Student: I have a 69-residue minibinder and its target, a YiiX/YebB-like N1pC/P60 family cysteine hydrolase from Pseudomonadota.

Target: MSSVQLLFSTTRSPMSWAIRACTWSPWSHVGLVDGDHVIESMPRHGVRRIPLQQALGNASRYAFARFAARRPAKIAAAATSQLSKPYDYEAIVGMGLHRDWQRPDAWFCSELLAWAFQEAGEPLFRPELTRRVTPQHFWMLAPLPRGRLLL

Starting design: DERLETYRKLVRNYGPKRAFQKVVREYSPRGVEIVFSNAEQLAEDSPELDDFVEFLRRYLGGEITLEDF

Computed backbone of the complex, before any changes:
Amino acid sequence: MSSVQLLFSTTRSPMSWAIRACTWSPWSHVGLVDGDHVIESMPRHGVRRIPLQQALGNASRYAFARFAARRPAKIAAAATSQLSKPYDYEAIVGMGLHRDWQRPDAWFCSELLAWAFQEAGEPLFRPELTRRVTPQHFWMLAPLPRGRLLL
Amino acid sequence: DERLETYRKLVRNYGPKRAFQKVVREYSPRGVEIVFSNAEQLAEDSPELDDFVEFLRRYLGGEITLEDF
């Protein structure tokens, strides 16, 4: 069974707290595990690929989850194609105001991943939601420890 | 578990009907099936999810649509 691994995380920062409060989620961040690295969109850095151990060290809490995928390499390639694009701070502000504010060519962490799945032909969300996907949306799909997602 | 709390907050804040409608509107068909599978397992430990699970079951079985509400 082919899969991609996602890293869910949070920090103690005010931004992390705000995201968790506004979305009713234990996580404020999500990234795509790619070998011993993570592809993520991060404040101040934008879309980057960093060592997994560095991403783990940056988090106060984290969890991994494997999502079934037919073409995991294509999903990773889609995420990789967005390296260096800026972080979408307007999505966070819009979230707090219950508005759909988005910056073109910029990514909030979960939007990048939702788009990567969609670009690979394996969308998890309806296309009109891609630019509004939050870490909570992905967490709802994370397989349960005892359950199997695609058996 | 943190998955259970996430589902419980969704159902408590929206009610089971509106939570169901939100899932169907936002997730792809595959995503809805995954949510149903998770919610069904979690409902074993949290009966407050029962109506939400039943709405999803009927939707996936073709018994109801969003327009039935």
């Amino acid at each position: 069974m082919s899969s991609v691994q996602l890293l869910f995380s949070t920090t103690r920062s005010p931004m992390s707290w705000a995201i968790r409060a506004c979305t009713w989620s234990p996580w404020s961040h999500v990234g795509l595990v790619d070998g011993d690295h993570v592809i993520e969109s991060m404040p101040r850095h934008g879309v980057r690929r960093i060592p997994l151990q560095q991403a783990l060290g940056n988090a106060s809490r984290y969890a991994f989850a494997r999502f079934a995928a037919r073409r995991p390499a294509k999903i990773a390639a889609a995420a990789t194609s967005q390296l260096s694009k800026p972080y979408d701070y307007e999505a966070i502000v819009g979230m707090g105001l219950h508005r759909d504010w988005q910056r073109p060519d910029a990514w909030f962490c979960s939007e990048l991943l939702a788009w990567a799945f969609q670009e690979a032909g394996e969308p998890l969300f309806r296309p009109e939601l891609t630019r509004r996907v939050t870490p909570q949306h992905f967490w709802m799909l994370a397989p349960l420890p005892r359950g199997r997602l695609l058996l | 578990d943190e998955r259970l709390e996430t589902y419980r907050k969704l159902v408590r804040n929206y009610g089971p009907k509106r939570a169901f409608q939100k899932v169907v509107r936002e997730y792809s068909p595959r995503g809805v099936e995954i949510v149903f599978s998770n919610a069904e397992q979690l409902a074993e430990d949290s009966p407050e999810l029962d109506d939400f699970v039943e709405f999803l079951r009927r939707y996936l079985g073709g018994e109801i649509t969003l327009e039935d509400f």

How does the binder sit?

Tutor: Its first helix lies against target W24, W139 and M140. The loop at binder positions 26 to 28 makes backbone hydrogen bonds with target L124 and R126, and the third helix covers target L141 and L144. All structures and binding effects here are computed, and none has been tested experimentally.

Student: That design is our first reference. Binder Y7 packs on target M140 and hydrogen-bonds to its backbone, while binder G31 grazes target L124 and L141. Do Y7W and G31Y together leave binding intact?

Tutor: No, they are predicted to impair it severely. W7 keeps the packing but loses the hydrogen bond. Y31 rests on both leucines, while nearby binder S28 and R30 lose contacts. The missing bond or crowding could be responsible.

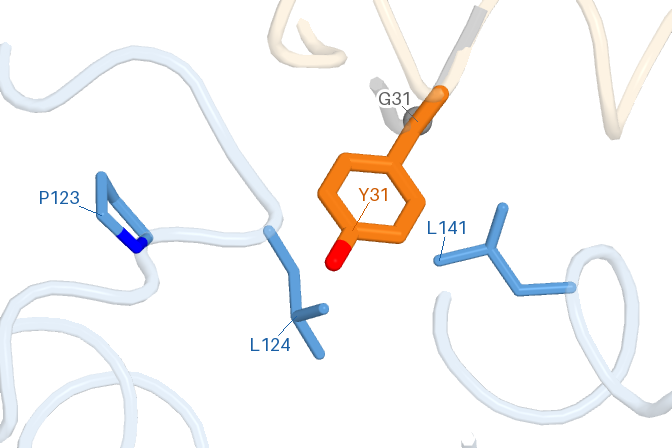
G31Y beside target P123, L124 and L141, with the old side chain gray, the new one orange and target residues blue. Here and below, any dashes link polar atoms that lie close in one sampled model; a bond that most other predictions lack is treated as absent in the text.

Student: Binder D45 has no steady target contact. Does D45E weaken or strengthen the association?

Tutor: Neither, in the model. The longer acid only brushes target R148, probably too loosely for the opposite charges to matter.

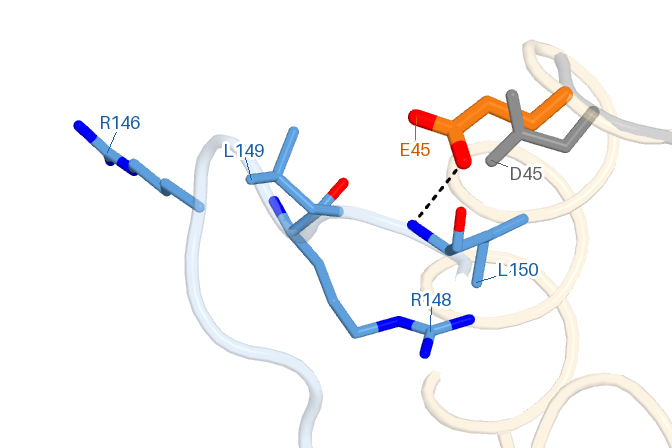
D45E near target R146, R148, L149 and L150.

Student: Binder R3 packs on target W139, A142 and L144 and hydrogen-bonds to the backbone of A142 and P143. I need a binder at least as good as the reference. Does R3H clear that bar?

Tutor: Yes, it is predicted to surpass it, and becomes the reference. H3 gives up the hydrogen bonds but keeps the packing and adds target P145, while binder V35 gains contact with target M140. A compact ring may suit this largely nonpolar patch better than a long, charged chain.

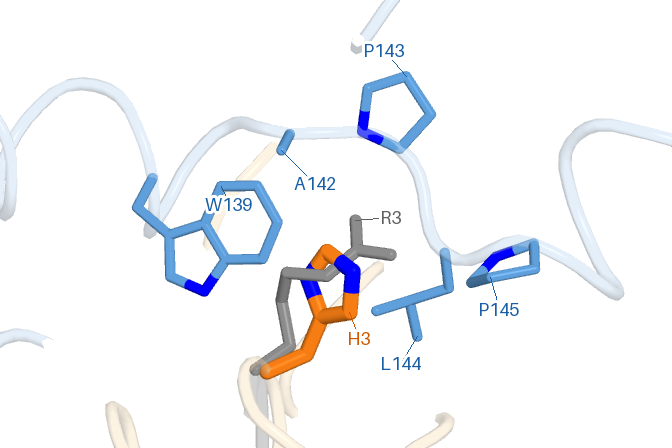
R3H among target W139, A142, P143, L144 and P145.

Student: Besides that H3 packing, binder R30 now bonds to the target's A68 backbone, forms a salt bridge with E122 and packs on L124. Do H3Y and R30W make a weaker binder?

Tutor: Yes, a much weaker one by prediction. Y3 loses target A142 and P145, and W30 loses the polar contacts and hardly reaches L124. Either ring may be too large, but the pair doesn't reveal which.

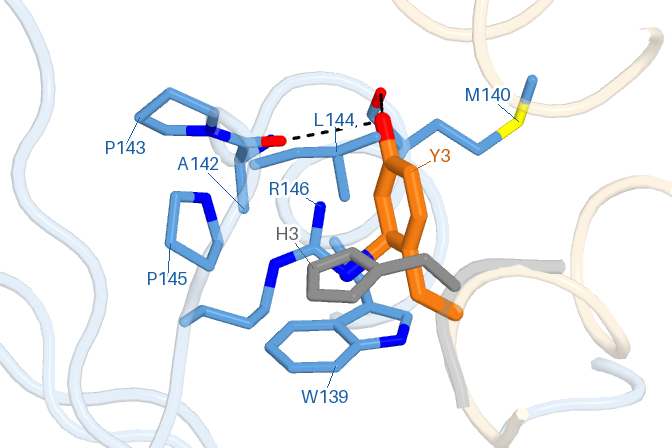
H3Y with target W139, A142, L144 and P145.

Student: Back to binder G31, at the edge of target L124 and L141. In what direction, if any, would G31Q move binding?

Tutor: Predicted binding stays put. Q31 packs on both leucines, but contacts elsewhere go, including binder R30's bond to target A68. Gains and losses may cancel.

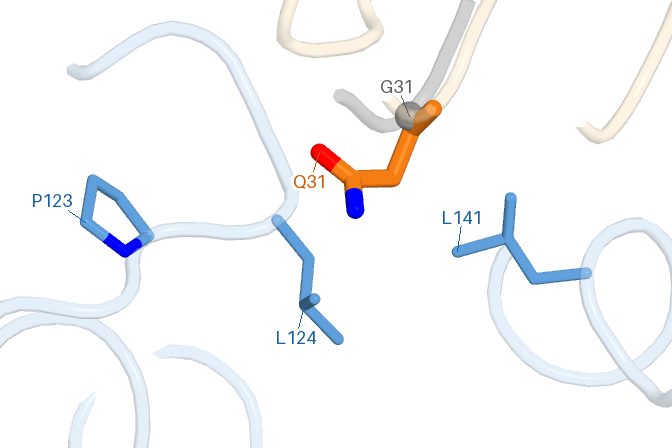
G31Q beside target P123, L124 and L141.

Student: Binder K9 lies against target W24. Does K9S leave binding intact?

Tutor: Yes, essentially untouched in the model. Serine scarcely reaches W24, so the lysine's packing seems to contribute little.

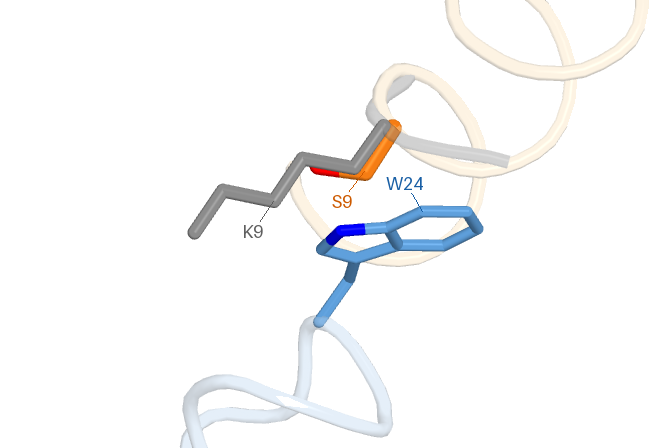
K9S next to target W24.

Student: Binder E26 pairs its backbone with target R126, packs on L129 and hydrogen-bonds to H137. Does E26H weaken or strengthen the association?

Tutor: It is expected to do neither. H26 keeps the backbone pairing and packs on target L129, R132 and H137, without the bond to H137. The acid appears dispensable.

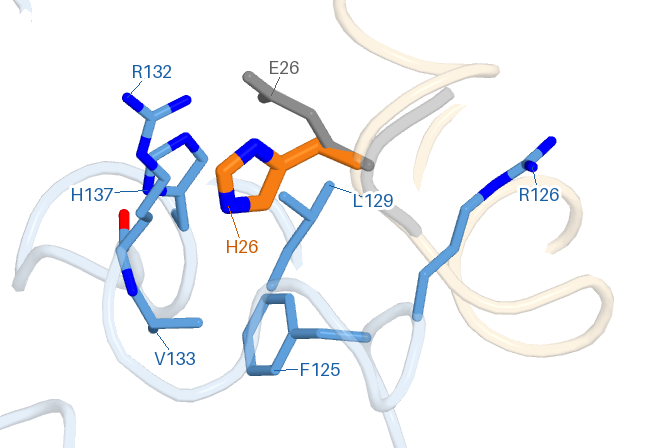
E26H with target R126, L129, R132 and H137.

Student: Would E26D, shortening the side chain that meets target L129 and H137, be at least as good as the reference?

Tutor: Yes, the prediction has it level. D26 retains the bonds to target R126 and H137. All three residues at this position share the backbone pairing, which may be what counts.

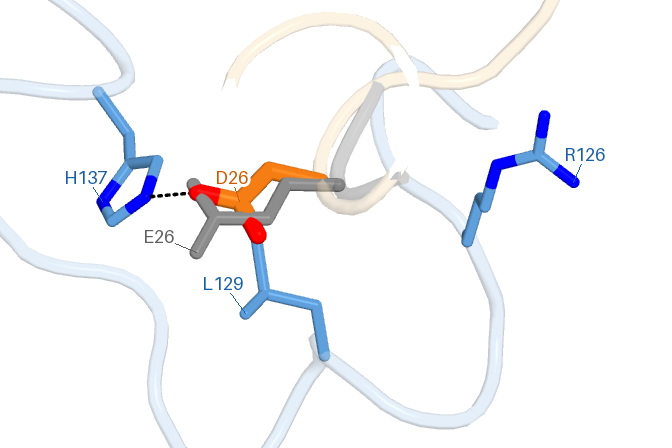
E26D with target R126, L129 and H137.

Student: Binder H3 sits on target W139, A142, L144 and P145, and binder Y7 bonds to the target's M140 backbone. Do H3R and Y7F together weaken the binder?

Tutor: Yes, the mutant is predicted to be weaker. R3 regains its hydrogen bonds but loses P145, and F7 packs on M140 with no hydroxyl to bond. Undoing R3H could explain the drop alone, so the hydroxyl's worth stays uncertain.

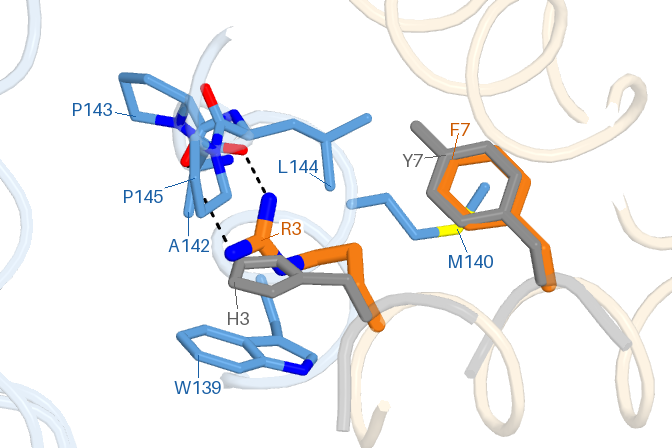
H3R and Y7F with target W139, M140, A142, L144 and P145.

Student: Binder N38 hydrogen-bonds to the backbone of target M140 and A142 and packs on L144. Which way, if any, would N38F move binding?

Tutor: Sharply downward in the prediction, with no reliable bound arrangement. Phenylalanine cannot replace the amide's hydrogen bonds, and its ring probably doesn't fit so near the target backbone.

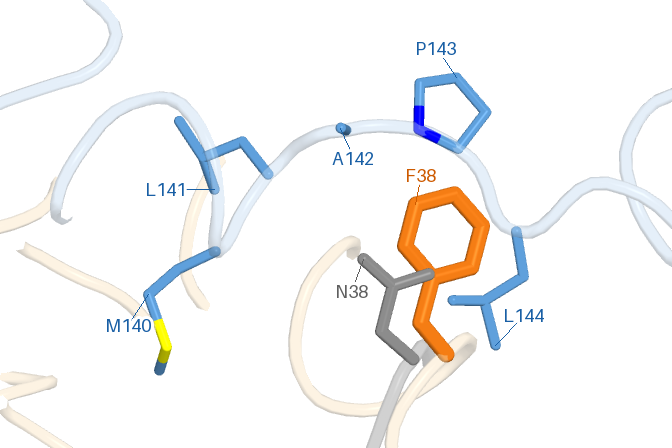
N38F laid onto the reference's pose, beside target M140, A142 and L144.

Student: Binder R30 reaches target A68, E122 and L124. Does binding survive R30K?

Tutor: Yes, the model shows about the same binding. K30 merely skims A68 and makes no salt bridge, suggesting the arginine's contacts are worth less than they look.

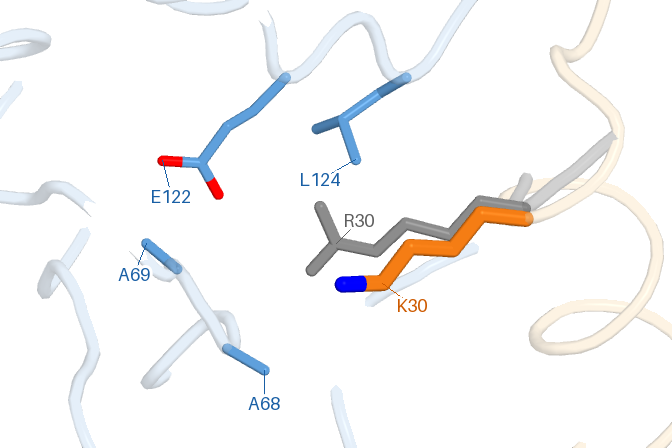
R30K near target A68, A69, E122 and L124.

Student: Binder Y27 packs on target F125, H137 and L141 and bonds to the H137 backbone. Does Y27W weaken or strengthen the association?

Tutor: Neither, by prediction. W27 on the binder keeps those contacts and adds target M140. Tryptophan also offers a ring and a hydrogen-bond donor, which likely lets it do the same job.

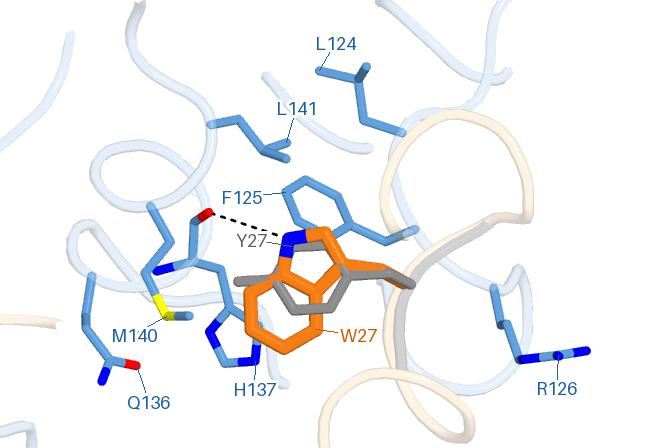
Y27W among target F125, H137, M140 and L141.

Student: And Y27R, in that same site against target F125, H137 and L141? Does it at least match the reference?

Tutor: No, it is predicted to fall far short, and the binder finds no dependable placement. Arginine can donate hydrogen bonds, but it removes the aromatic ring and brings charge to a mostly nonpolar site near target R126, a plausible mismatch.

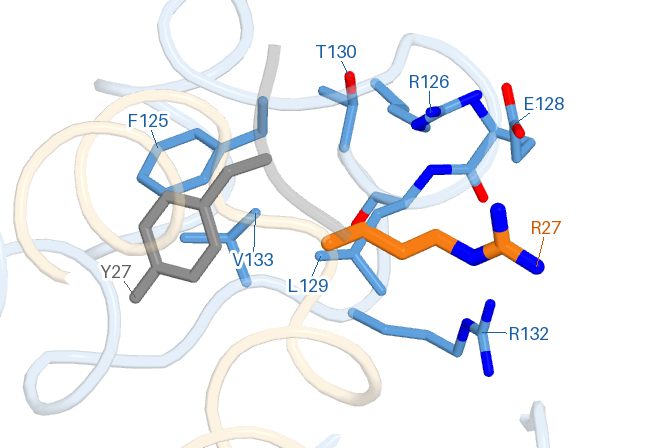
Y27R laid onto the reference's pose, near target F125, R126, E128 and L129.

Student: Binder T6 packs on target W139 and M140, and binder L10 on M140. Do T6S and L10F make a weaker binder?

Tutor: No, a stronger one in the model, and this mutant becomes the reference. S6 hydrogen-bonds to target Q136 and W139, and F10 packs on M140. Serine may position its hydroxyl more freely, and aromatic rings often pack well on methionine, but neither change can be credited separately.

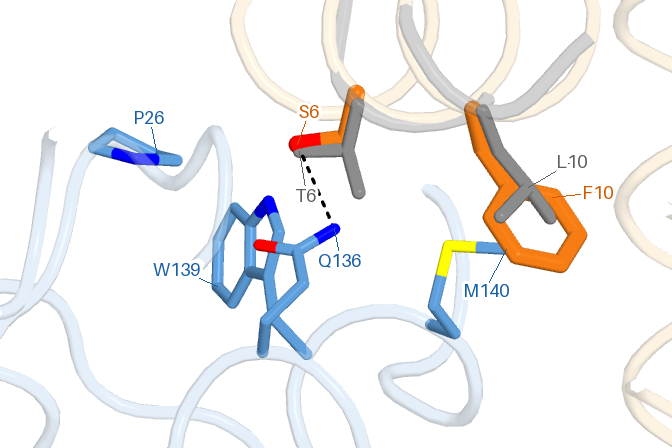
T6S and L10F with target P26, Q136, W139 and M140.

Student: Binder R25 only skirts target R126 and E128. Does R25K move binding either way?

Tutor: No shift is predicted. Lysine keeps the charge and the same faint contacts, as suits a peripheral position.

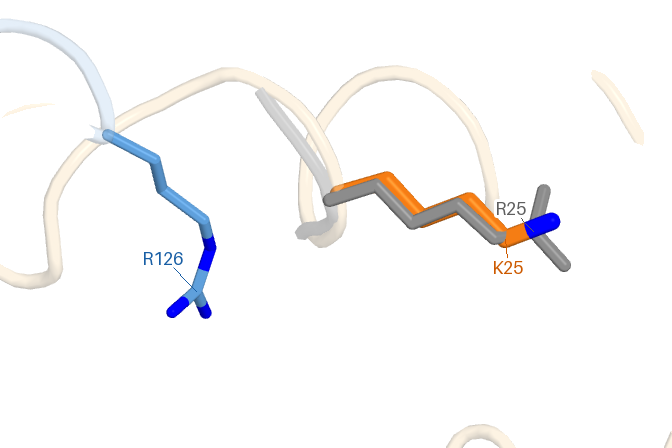
R25K near target R126.

Student: Binder Y7 still bonds to and packs on target M140, and binder L42 rests on target L144. Do Y7F and L42P leave binding intact?

Tutor: No, they are expected to damage it badly, and no trustworthy complex emerges. Proline may disrupt the third helix, while F7 lacks the hydroxyl. The pairing hides each one's share.

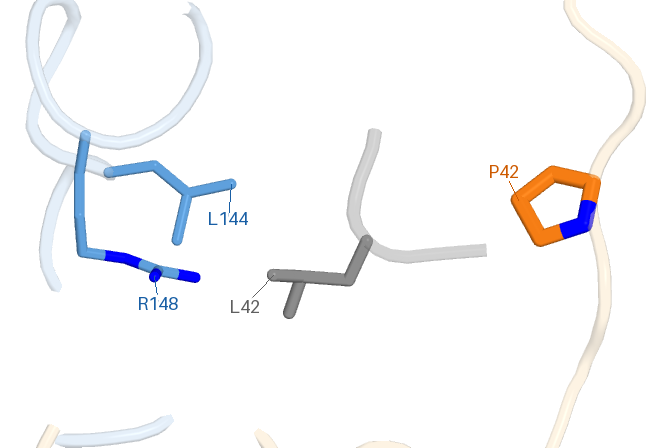
L42P laid onto the reference's pose, near target L144 and R148.

Student: Binder D1 grazes target R148. Binder S28 bonds to the backbone of target P123 and L124 and packs on L124 and F125. Do D1Y and S28W weaken or strengthen the association?

Tutor: They weaken it greatly in the prediction, leaving the binding mode unresolved. I suspect tryptophan cannot fit where the loop hugs the target, though D1Y may contribute.

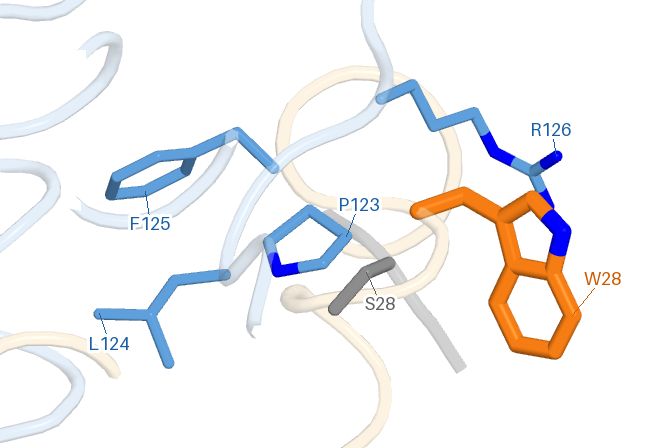
S28W laid onto the reference's pose, beside target P123, L124, F125 and R126.

Student: Binder R30 retains its contacts with target A68, E122 and L124. Does R30H hold up against the reference?

Tutor: Yes, it is predicted to match it. H30 just brushes L124. As with lysine, losing the salt bridge seems to cost little, so that loss alone is unlikely to explain the H3Y and R30W result.

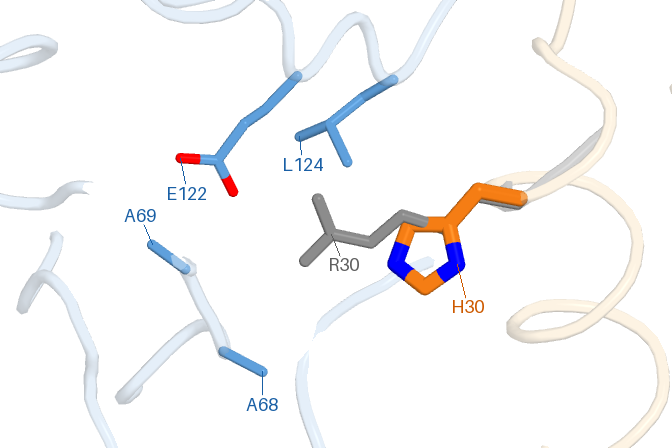
R30H near target A68, A69, E122 and L124.

Student: Binder E26 bonds to target R126 and H137, and binder S28 to target P123 and L124. Do E26D and S28A make a weaker binder?

Tutor: No, modelled binding is about the same. D26 keeps its bonds. A28 loses the hydroxyl's bonds but preserves the packing and the backbone pairing with L124, so small size probably matters more than the hydroxyl.

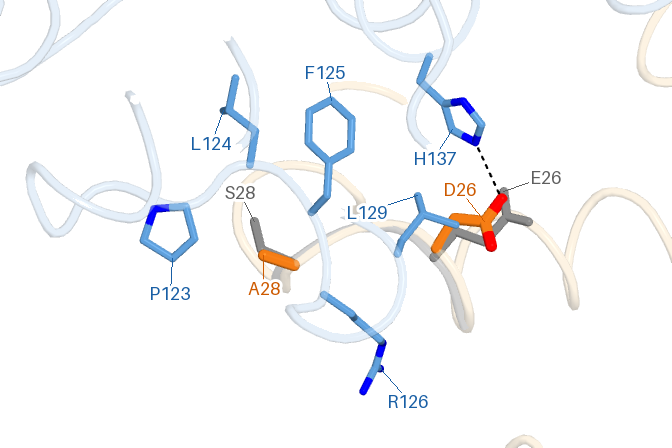
S28A and E26D with target P123, L124, F125, R126, L129 and H137.

Student: Which design comes out best overall?

Tutor: The one carrying R3H, T6S and L10F, which is predicted to bind far better than the start, with a confidently modelled interface.

Final design: DEHLESYRKFVRNYGPKRAFQKVVREYSPRGVEIVFSNAEQLAEDSPELDDFVEFLRRYLGGEITLEDF

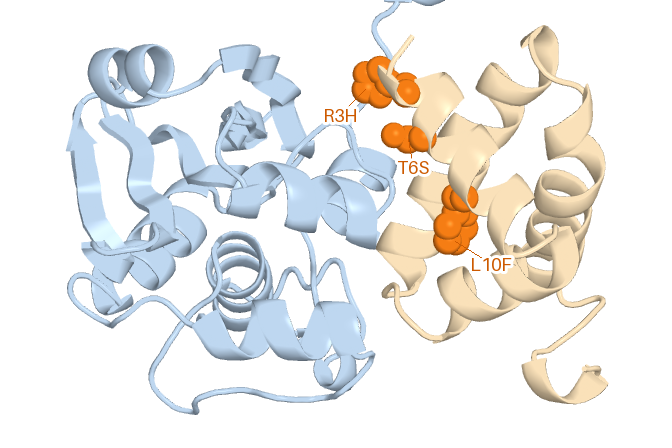
The final complex, with the target pale blue, the binder pale orange and the side chains that differ from the start as orange spheres.

Student: So what does this target want from a binder?

Tutor: The predictions favor a first helix fitted to target Q136 through P145, with histidine at binder position 3 and serine at 6 together with phenylalanine at 10. Tyrosine at 7 is the safer choice, although it was never changed alone.

In the binder's loop, they favor backbone pairing with target L124 and R126, tyrosine or tryptophan at 27, and a small residue at 28. In the third helix, they favor asparagine at 38, bonded to the backbone of target M140 and A142. Binder positions 9, 25, 26, 30 and 45 tolerate the single changes tried, as does 31 with glutamine.

They argue against arginine at 27 and phenylalanine at 38. Large aromatics at 3, 28, 30 or 31 and proline at 42 also look risky, though that evidence comes only from paired changes.